Nanobody mutations against a Streptomyces HNH endonuclease family protein

A tryptophan on one of the target's helices is the most distinctive residue of this site, with an arginine beside it and a tyrosine nearby. The target is an HNH endonuclease family protein from Streptomyces, possibly a single domain, and the binder is a 125-residue nanobody. All structures and effects described here are model predictions, and none was checked by experiment.

Target sequence: MCIESRKEVQITRDDVLRRDLTELREGDRNRCVVLSGVLLDPYTGKRIPYTYRRASQIQTDHVVALGAAWRAGAYAWTPQRRLEYANDLDVLLAVDKQTNQDKGSRTADKWRPPRRAYWCEYARRCTGIKAKYALSVTGPEKRALQEMLADCPQ

Starting nanobody: QVQLQESGGGLVQAGGSLRLSCAASGRTEGINVMGWFRKAPGKEREFVAAILLEDDEFYYADSVKGRFAFSRDNAKNTVYLQMNSLKPEDTAVYYCVAEELRPDDGDLAVLYIYWGQGTQVTVSS

In silico complex, binder last:
């Protein structure tokens, strides 16, 4: 069990991977190190294998990026609150590295997942994160999120 | 590791000016935020000013807008806080802060926060 190892920043990566990967293999000691698994990348739909020591093809994305959160009000937070945001599993998502780098810190009016089937969930996550942290939204961003939410099943 | 060195604090009369500087050294390539916080006796540490380096845009606390001007020297990895029209309420220890996001790390959840040692600013009436 890995409950006692949740205090460190690097432990957050394993928690994200454990949640988001399938076909998981974990370490056999009291440490919850994710040794391998498979990501069905939510942004592209690609199947991406993960192996410990070779995690460079998968990144943990802040769905509302750190830079986007900054501009939306996080600049005035304490550093501790920014660190809490940075390590929040509600904010984090395991994704394709290249797609994450292409996204950068852009909001929904300037970037959307290439896989349209994910637009509903992406917009739900963005909206939920901004509500959780009382972050502002611009007019163009709000319109983009509303458009993407129209894809959600009723 | 990133090290931050503040300078420029001191004693000044109300209405006066000071310029703080903060030089970053060490592994600075991943720094995405630089800024200033201050701590007055009996108060919590409060935000003063900062820059998000990807935007080259400055942010200020309402209490200092129009009086303080943040700037940077990209060649020296140094930021400055020009403090004008100083008031006794500005008396505090001013801390430089930097936030590093490791650019080559595959785990974007790894955010490092660095603090300077602080420089005292005292504004007498």
């Amino acid at each position: 069990m890995c409950i006692e190892s949740r205090k460190e920043v690097q432990i957050t990566r394993d928690d994200v991977l454990r949640r988001d990967l399938t076909e998981l293999r974990e370490g056999d000691r009291n440490r919850c190190v994710v040794l391998s698994g498979v990501l069905l990348d939510p942004y592209t739909g690609k199947r991406i294998p993960y192996t410990y020591r070779r995690a460079s093809q998968i990144q943990t994305d802040h769905v509302v990026a750190l830079g986007a959160a900054w501009r939306a009000g996080a600049y005035a937070w304490t550093p501790q609150r920014r660190l809490e945001y940075a390590n929040d599993l509600d904010v984090l998502l395991a994704v394709d590295k290249q797609t994450n780098q292409d996204k950068g810190s852009r909001t929904a009016d300037k970037w959307r997942p290439p896989r349209r089937a994910y637009w509903c969930e992406y917009a739900r996550r963005c909206t939920g994160i901004k509500a959780k942290y009382a972050l502002s939204v611009t007019g163009p961003e709000k319109r983009a999120l509303q458009e993407m939410l129209a894809d959600c099943p009723q | 590791q990133v090290q931050l060195q503040e300078s420029g604090g001191g004693l000044v009369q109300a209405g006066g000016s000071l310029r703080l500087s903060c030089a970053a050294s060490g592994r600075t390539e991943g720094i995405n935020v630089m800024g200033w916080f201050r701590k007055a006796p009996g108060k919590e540490r409060e935000f003063v000013a900062a820059i998000l380096l990807e935007d080259d845009e400055f942010y200020y606390a309402d209490s200092v807008k129009g009086r303080f001007a943040f700037s940077r020297d990209n060649a020296k990895n140094t930021v400055y806080l020009q403090m004008n029209s100083l008031k006794p309420e500005d008396t505090a220890v001013y801390y430089c802060v930097a936030e590093e996001l490791r650019p080559d790390d595959g785990d974007l959840a790894v955010l490092y926060i660095y603090w300077g040692q602080g420089t005292q600013v005292t504004v007498s009436s």

Numbering is sequential along each chain and follows no antibody scheme. Initially, the nanobody's CDR1 and CDR2 met that tryptophan, Trp70, while CDR3 stretched from the target's Arg13 and Thr60 to its Pro79 and Arg82. All mutations were in the nanobody, and each mutant was compared with the parent sequence, meaning the best design up to that point.

Val33 to Leu in CDR1, with Ala109 to Gly in CDR3, was predicted to impair binding. Leucine still touched the target's Trp70, but the binder's Tyr59 lost its contact with that ring, perhaps through crowding. Glycine gave up alanine's marginal contacts with target residues Thr60, His62 and Asn87.

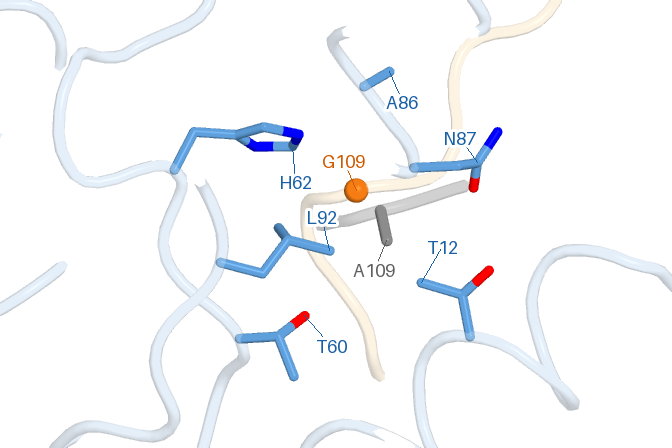
Ala109 to Gly near the target's Thr60, His62 and Asn87, with the old side chain gray, the new one orange and target residues blue. These views use one predicted model apiece and draw its polar contacts as dashes; the description keeps to bonds found in a majority of the models.

Asp107 to Ile in CDR3 was computed to be favorable and entered the parent sequence. Aspartate had only rested against the target's Arg13, whereas isoleucine also reached its Tyr50 and Ser56 and formed backbone hydrogen bonds with its Thr60. The binder's Asp105 gained a salt bridge to Arg13, and its Leu108 gained contacts with the target's Val9 and Arg13. A branched hydrophobic side chain probably seated the loop better against the target's strand.

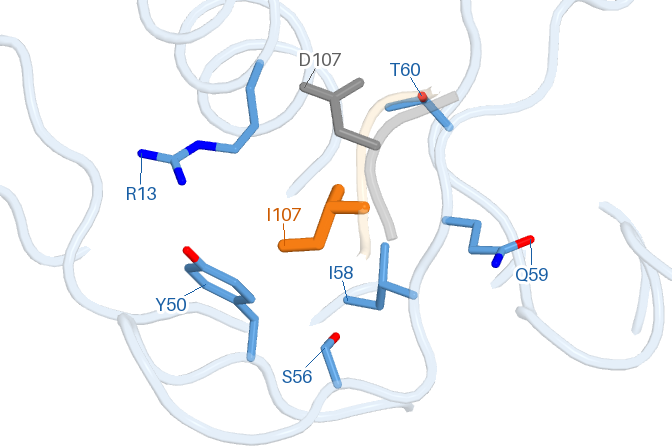
Asp107 to Ile among the target's Arg13, Tyr50, Ser56 and Thr60.

Leu52 to Pro and Tyr59 to Leu, both in CDR2, were predicted to destabilize the complex severely. Both original residues had lain against the target's Trp70, with Tyr59 also meeting its Tyr75, and the mutant had no reliable binding position. Proline may have distorted the loop, though the two effects could not be separated.

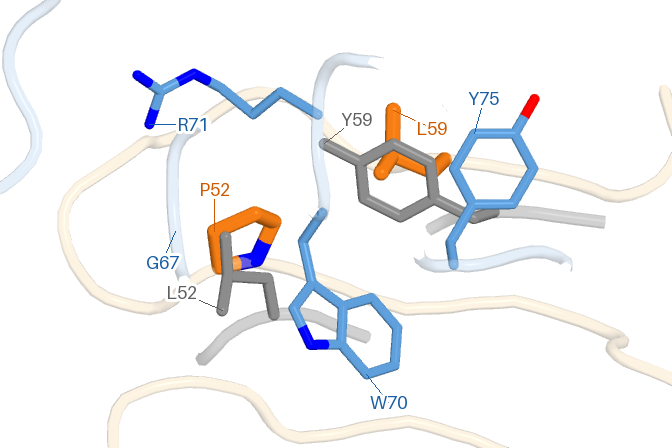
Leu52 to Pro and Tyr59 to Leu around the target's Trp70 and Tyr75.

Leu111 to Met with Ile113 to Tyr, in CDR3, was predicted to improve binding, and both were carried forward. Methionine kept leucine's contacts with target residues Arg82, Leu83 and Ala86 and extended to Leu66. Tyrosine added Arg82 to isoleucine's contacts with Pro79 and Leu83, while the binder's Glu99 stopped packing against Arg82 but kept their salt bridge. Together, the longer side chains seem to have covered this helical surface more fully.

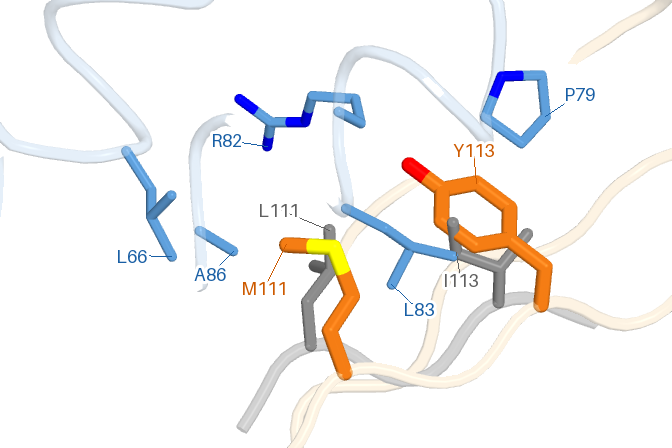
Leu111 to Met and Ile113 to Tyr beside the target's Leu66, Pro79, Arg82, Leu83 and Ala86.

Leu101 to Lys in CDR3 was computed to be highly unfavorable. Leucine had sat against the target's Leu66, and with lysine the nanobody could not be placed reliably. The likely problem was a charge at a hydrophobic contact.

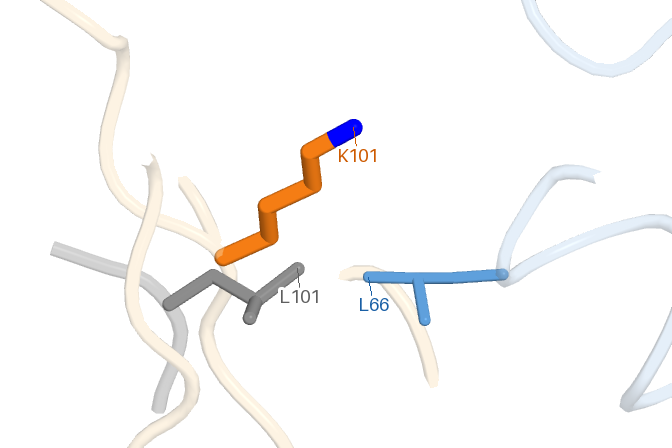
Leu101 to Lys next to the target's Leu66.

Combining Glu99 to Thr with Tyr113 to Ala in CDR3 was predicted to impair binding greatly, and no dependable complex emerged. Threonine could not replace glutamate's salt bridge to the target's Arg82, and alanine removed the ring covering its Pro79, Arg82 and Leu83.

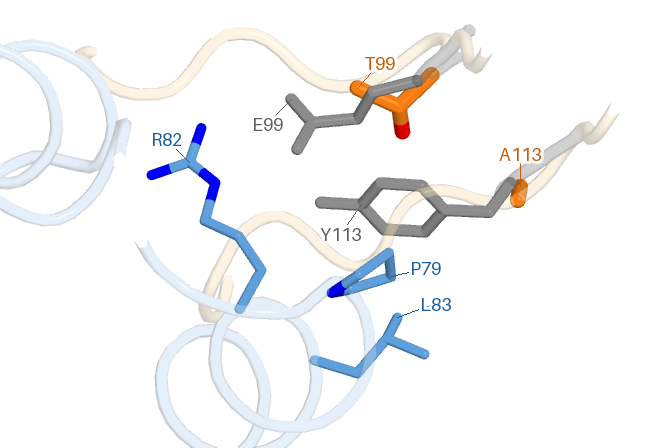
Glu99 to Thr and Tyr113 to Ala, overlaid on the parent's pose, with the target's Pro79, Arg82 and Leu83.

Glu54 to Ser in CDR2, together with Glu99 to Ser, was predicted to destabilize the complex greatly, leaving its arrangement uncertain. The glutamates had paired with the target's Arg71 and Arg82, respectively, and Glu54 had also hydrogen-bonded to its Ser105. Short, neutral serines presumably could not stand in for those charge pairs.

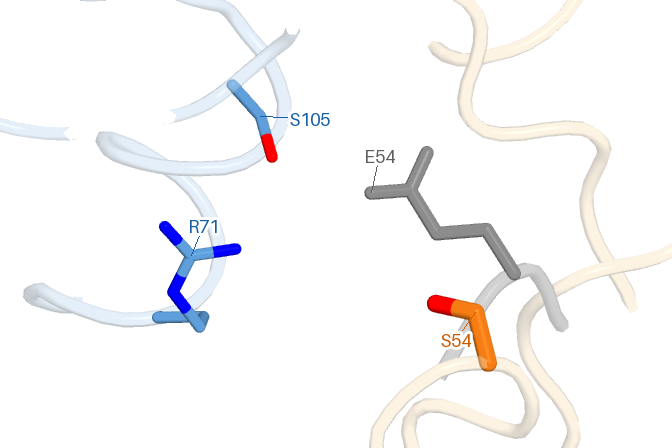
Glu54 to Ser near the target's Arg71 and Ser105.

For Leu52 to Val plus Tyr59 to Asp, the computed effect was very unfavorable, with no trustworthy docking position. Valine has less reach than the leucine that had touched the target's Trp70, and aspartate put a charge where tyrosine had met its Trp70 and Tyr75. Either could have been responsible.

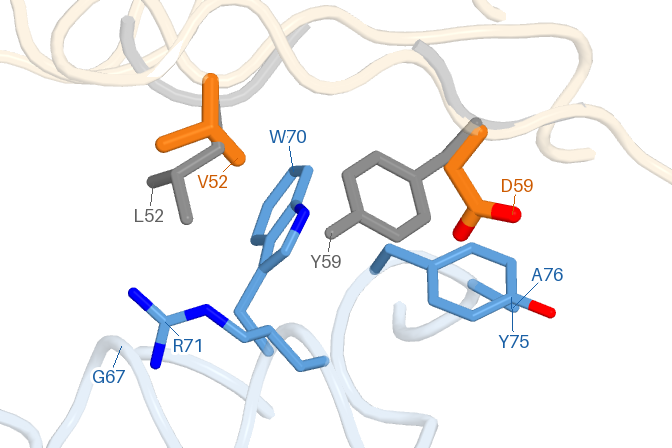
Leu52 to Val and Tyr59 to Asp, overlaid on the parent's pose, with the target's Trp70 and Tyr75.

Leu52 to His with Glu54 to Tyr was predicted to impair binding severely, and the binding mode was unresolved. The pair replaced a nonpolar contact on the target's Trp70 with a polar ring and removed a charged partner of its Arg71.

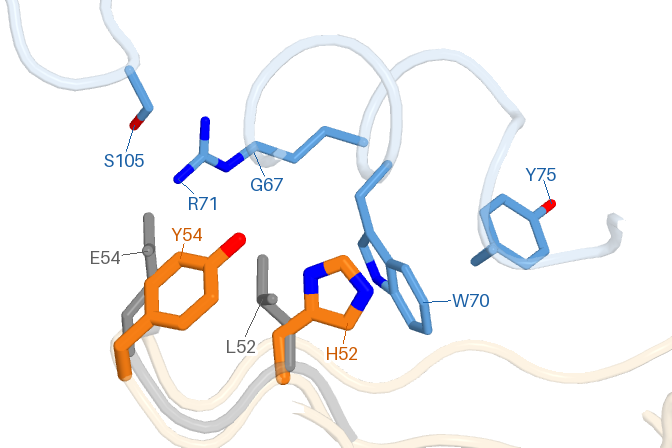
Leu52 to His and Glu54 to Tyr, overlaid on the parent's pose, with the target's Trp70, Arg71 and Ser105.

Tyr59 to Asn with Tyr113 back to Ile was computed to be unfavorable. Asparagine hydrogen-bonded to the target's Trp70 and still touched its Tyr75, but isoleucine retained only its Pro79. The nanobody shifted, bringing Glu99 against Pro79 while Glu54 lost the target's Arg71 and Ser105, and Ile107 lost its Arg13 contact. These losses apparently outweighed the new hydrogen bond.

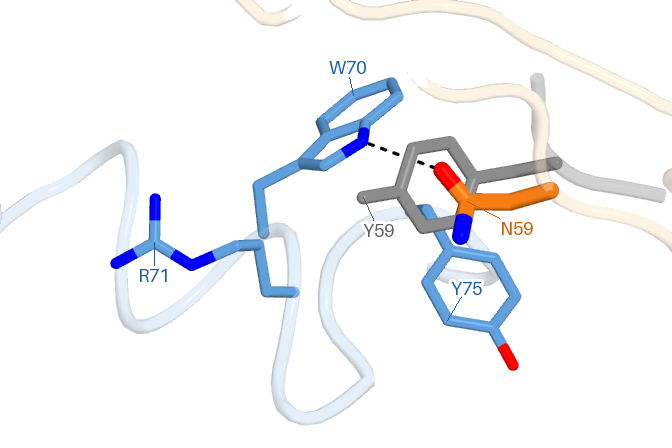
Tyr59 to Asn beside the target's Trp70, Arg71 and Tyr75.

The mutations Glu99 to Lys and Leu101 to Ile were predicted to destabilize the complex strongly, and no convincing arrangement was found. Lysine plausibly turned the attraction to the target's Arg82 into repulsion, while isoleucine changed the shape of the side chain that had met its Leu66.

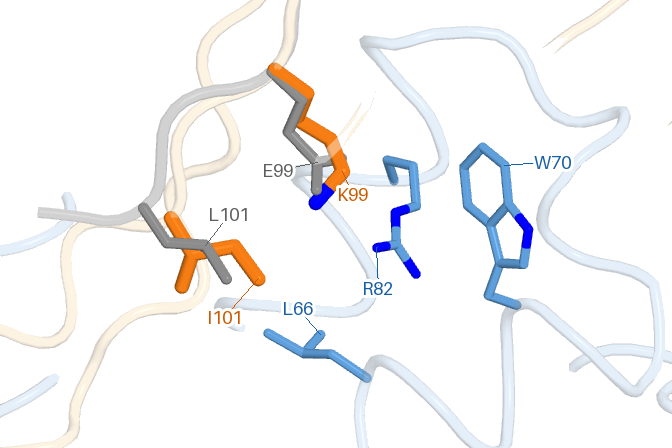
Glu99 to Lys and Leu101 to Ile, overlaid on the parent's pose, with the target's Leu66, Trp70 and Arg82.

Glu54 to Trp and Tyr59 to Trp together were computed to be very unfavorable, leaving the nanobody's position in doubt. Tryptophan at 54 could not form the salt bridge to the target's Arg71, and the larger ring at 59 may have fitted poorly against its Trp70 and Tyr75.

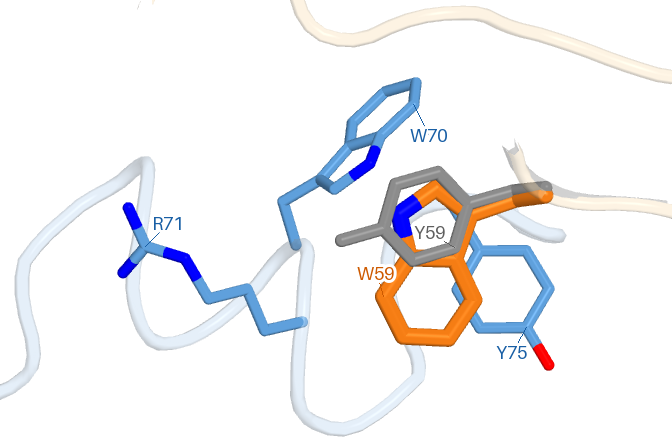
Tyr59 to Trp, overlaid on the parent's pose, with the target's Trp70, Arg71 and Tyr75.

Ile107 to His was predicted to impair binding. In this parent, isoleucine nestled among target residues Arg13, Leu17, Tyr50, Ile58, Gln59 and Thr60, with a backbone hydrogen bond to Thr60. Histidine merely grazed Arg13, suggesting that a flat, polar ring suited this partly hydrophobic niche poorly.

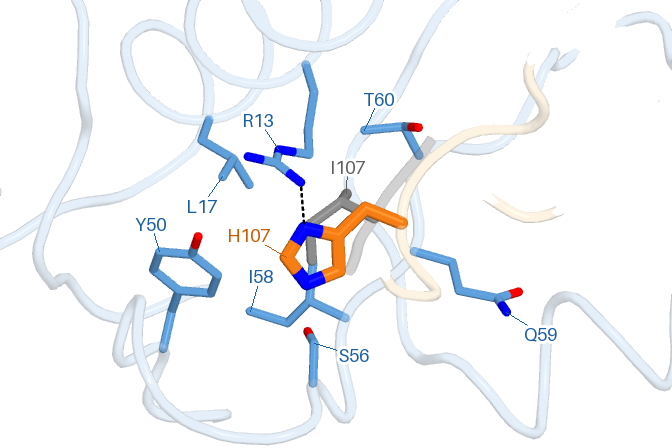
Ile107 to His among the target's Arg13, Leu17, Tyr50, Ile58 and Thr60.

Pairing Tyr59 to Glu with Ile107 to Gln was predicted to destabilize the complex greatly, and no credible binding mode remained. Glutamate brought a charge to the target's Trp70 and Tyr75, while glutamine put a polar amide where isoleucine had met its Leu17, Tyr50 and Ile58.

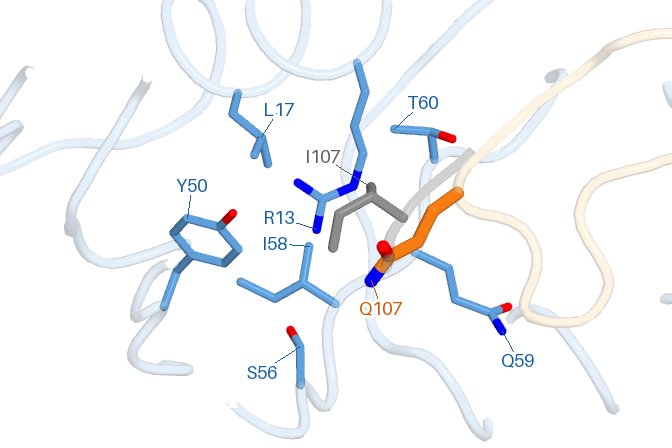
Ile107 to Gln among the target's Arg13, Leu17, Tyr50, Ile58 and Thr60.

Val110 to Ile with Met111 to Tyr, in CDR3, was computed to be strongly unfavorable. Isoleucine kept the contact with the target's Val9, and tyrosine kept its Leu66, Leu83 and Ala86 but lost Arg82. The binder's Tyr59 gained a contact with the target's Arg71. A rigid ring may fit less well than flexible methionine, but these modest changes did not explain so large an effect.

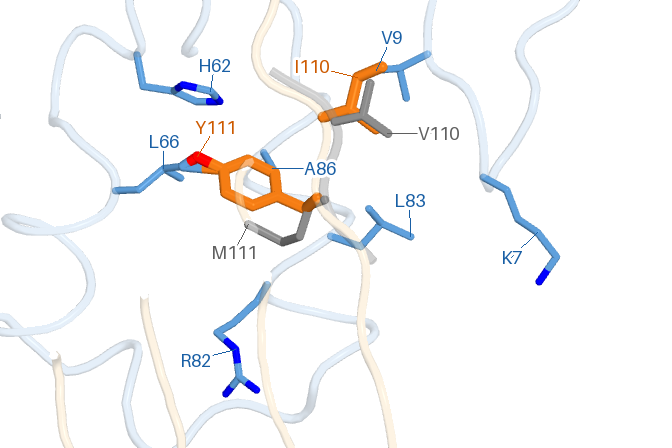
Val110 to Ile and Met111 to Tyr near the target's Val9, Leu66, Arg82, Leu83 and Ala86.

Tyr59 to His alone was predicted to impair binding. Histidine touched the target's Trp70 and Tyr75 just as tyrosine had, so the contacts offered no explanation.

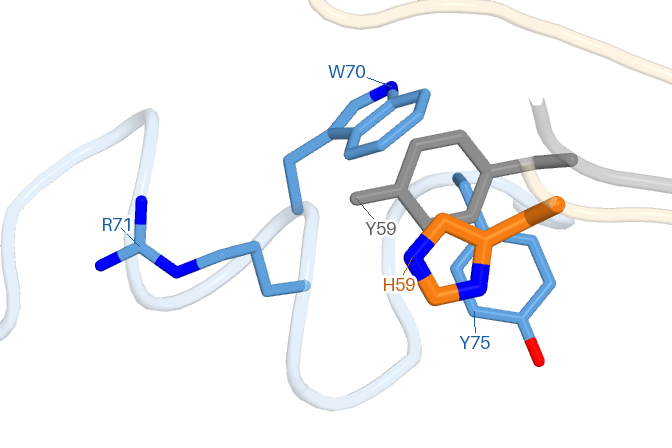
Tyr59 to His beside the target's Trp70, Arg71 and Tyr75.

Glu57 to Tyr with Tyr59 to Gln, in CDR2, was predicted to stabilize the complex, and both were kept. Glu57 had made no consistent target contact, whereas tyrosine lay against the target's Trp70 and Arg71, and glutamine preserved the contacts with its Trp70 and Tyr75. The binder's Glu99 regained its packing against the target's Arg82, while framework Phe37 lost touch with the target's Pro79. An aromatic ring suits tryptophan and arginine neighbors, but neither mutation was tried alone, so the gain belonged to the pair.

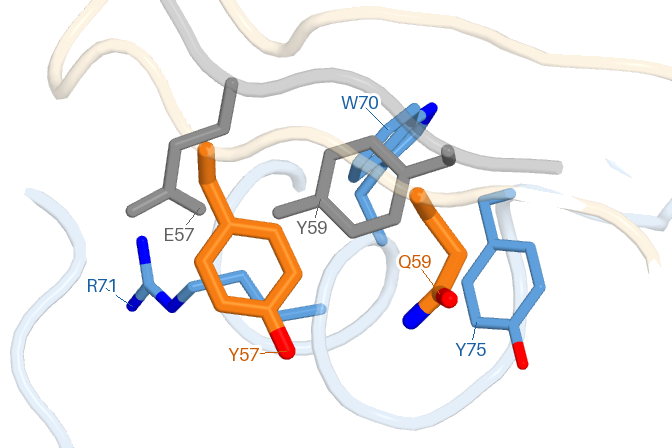
Glu57 to Tyr and Tyr59 to Gln around the target's Trp70, Arg71 and Tyr75.

The best design overall carried Glu57 to Tyr, Tyr59 to Gln, Asp107 to Ile, Leu111 to Met and Ile113 to Tyr. It was predicted to bind far better than the starting nanobody, with a confidently modelled interface.

Final nanobody: QVQLQESGGGLVQAGGSLRLSCAASGRTEGINVMGWFRKAPGKEREFVAAILLEDDYFQYADSVKGRFAFSRDNAKNTVYLQMNSLKPEDTAVYYCVAEELRPDDGILAVMYYYWGQGTQVTVSS

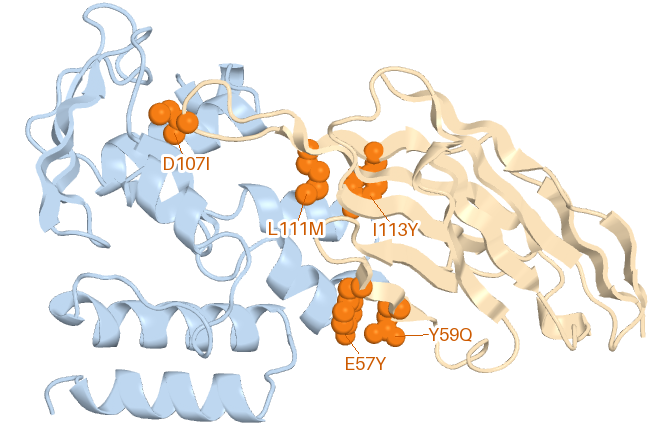
The whole final complex, with the target pale blue, the binder pale orange and side chains that differ from the start as orange spheres.

For this target, the predictions favor surrounding Trp70 with the binder's Val33, Ala50, Leu52 and Tyr57, with Gln59 alongside Tyr57 and reaching the target's Tyr75. They favor acidic residues at binder positions 54 and 55 for the target's Arg71, and at 99 for its Arg82, although the support for 54 and 99 came from double mutants and 55 was never varied. In CDR3, they favor isoleucine at 107 beside the target's Arg13, Tyr50 and Thr60, leucine at 101 against its Leu66, and Met111 with Tyr113 across the surface from its Pro79 to Ala86. They argue against lysine at 101, histidine at 59 or 107, and a return to aspartate at 107. Less directly, they discourage replacing Leu52, removing the salt-bridging glutamates, putting an acid at 59, shrinking Tyr113 or placing tyrosine at 111.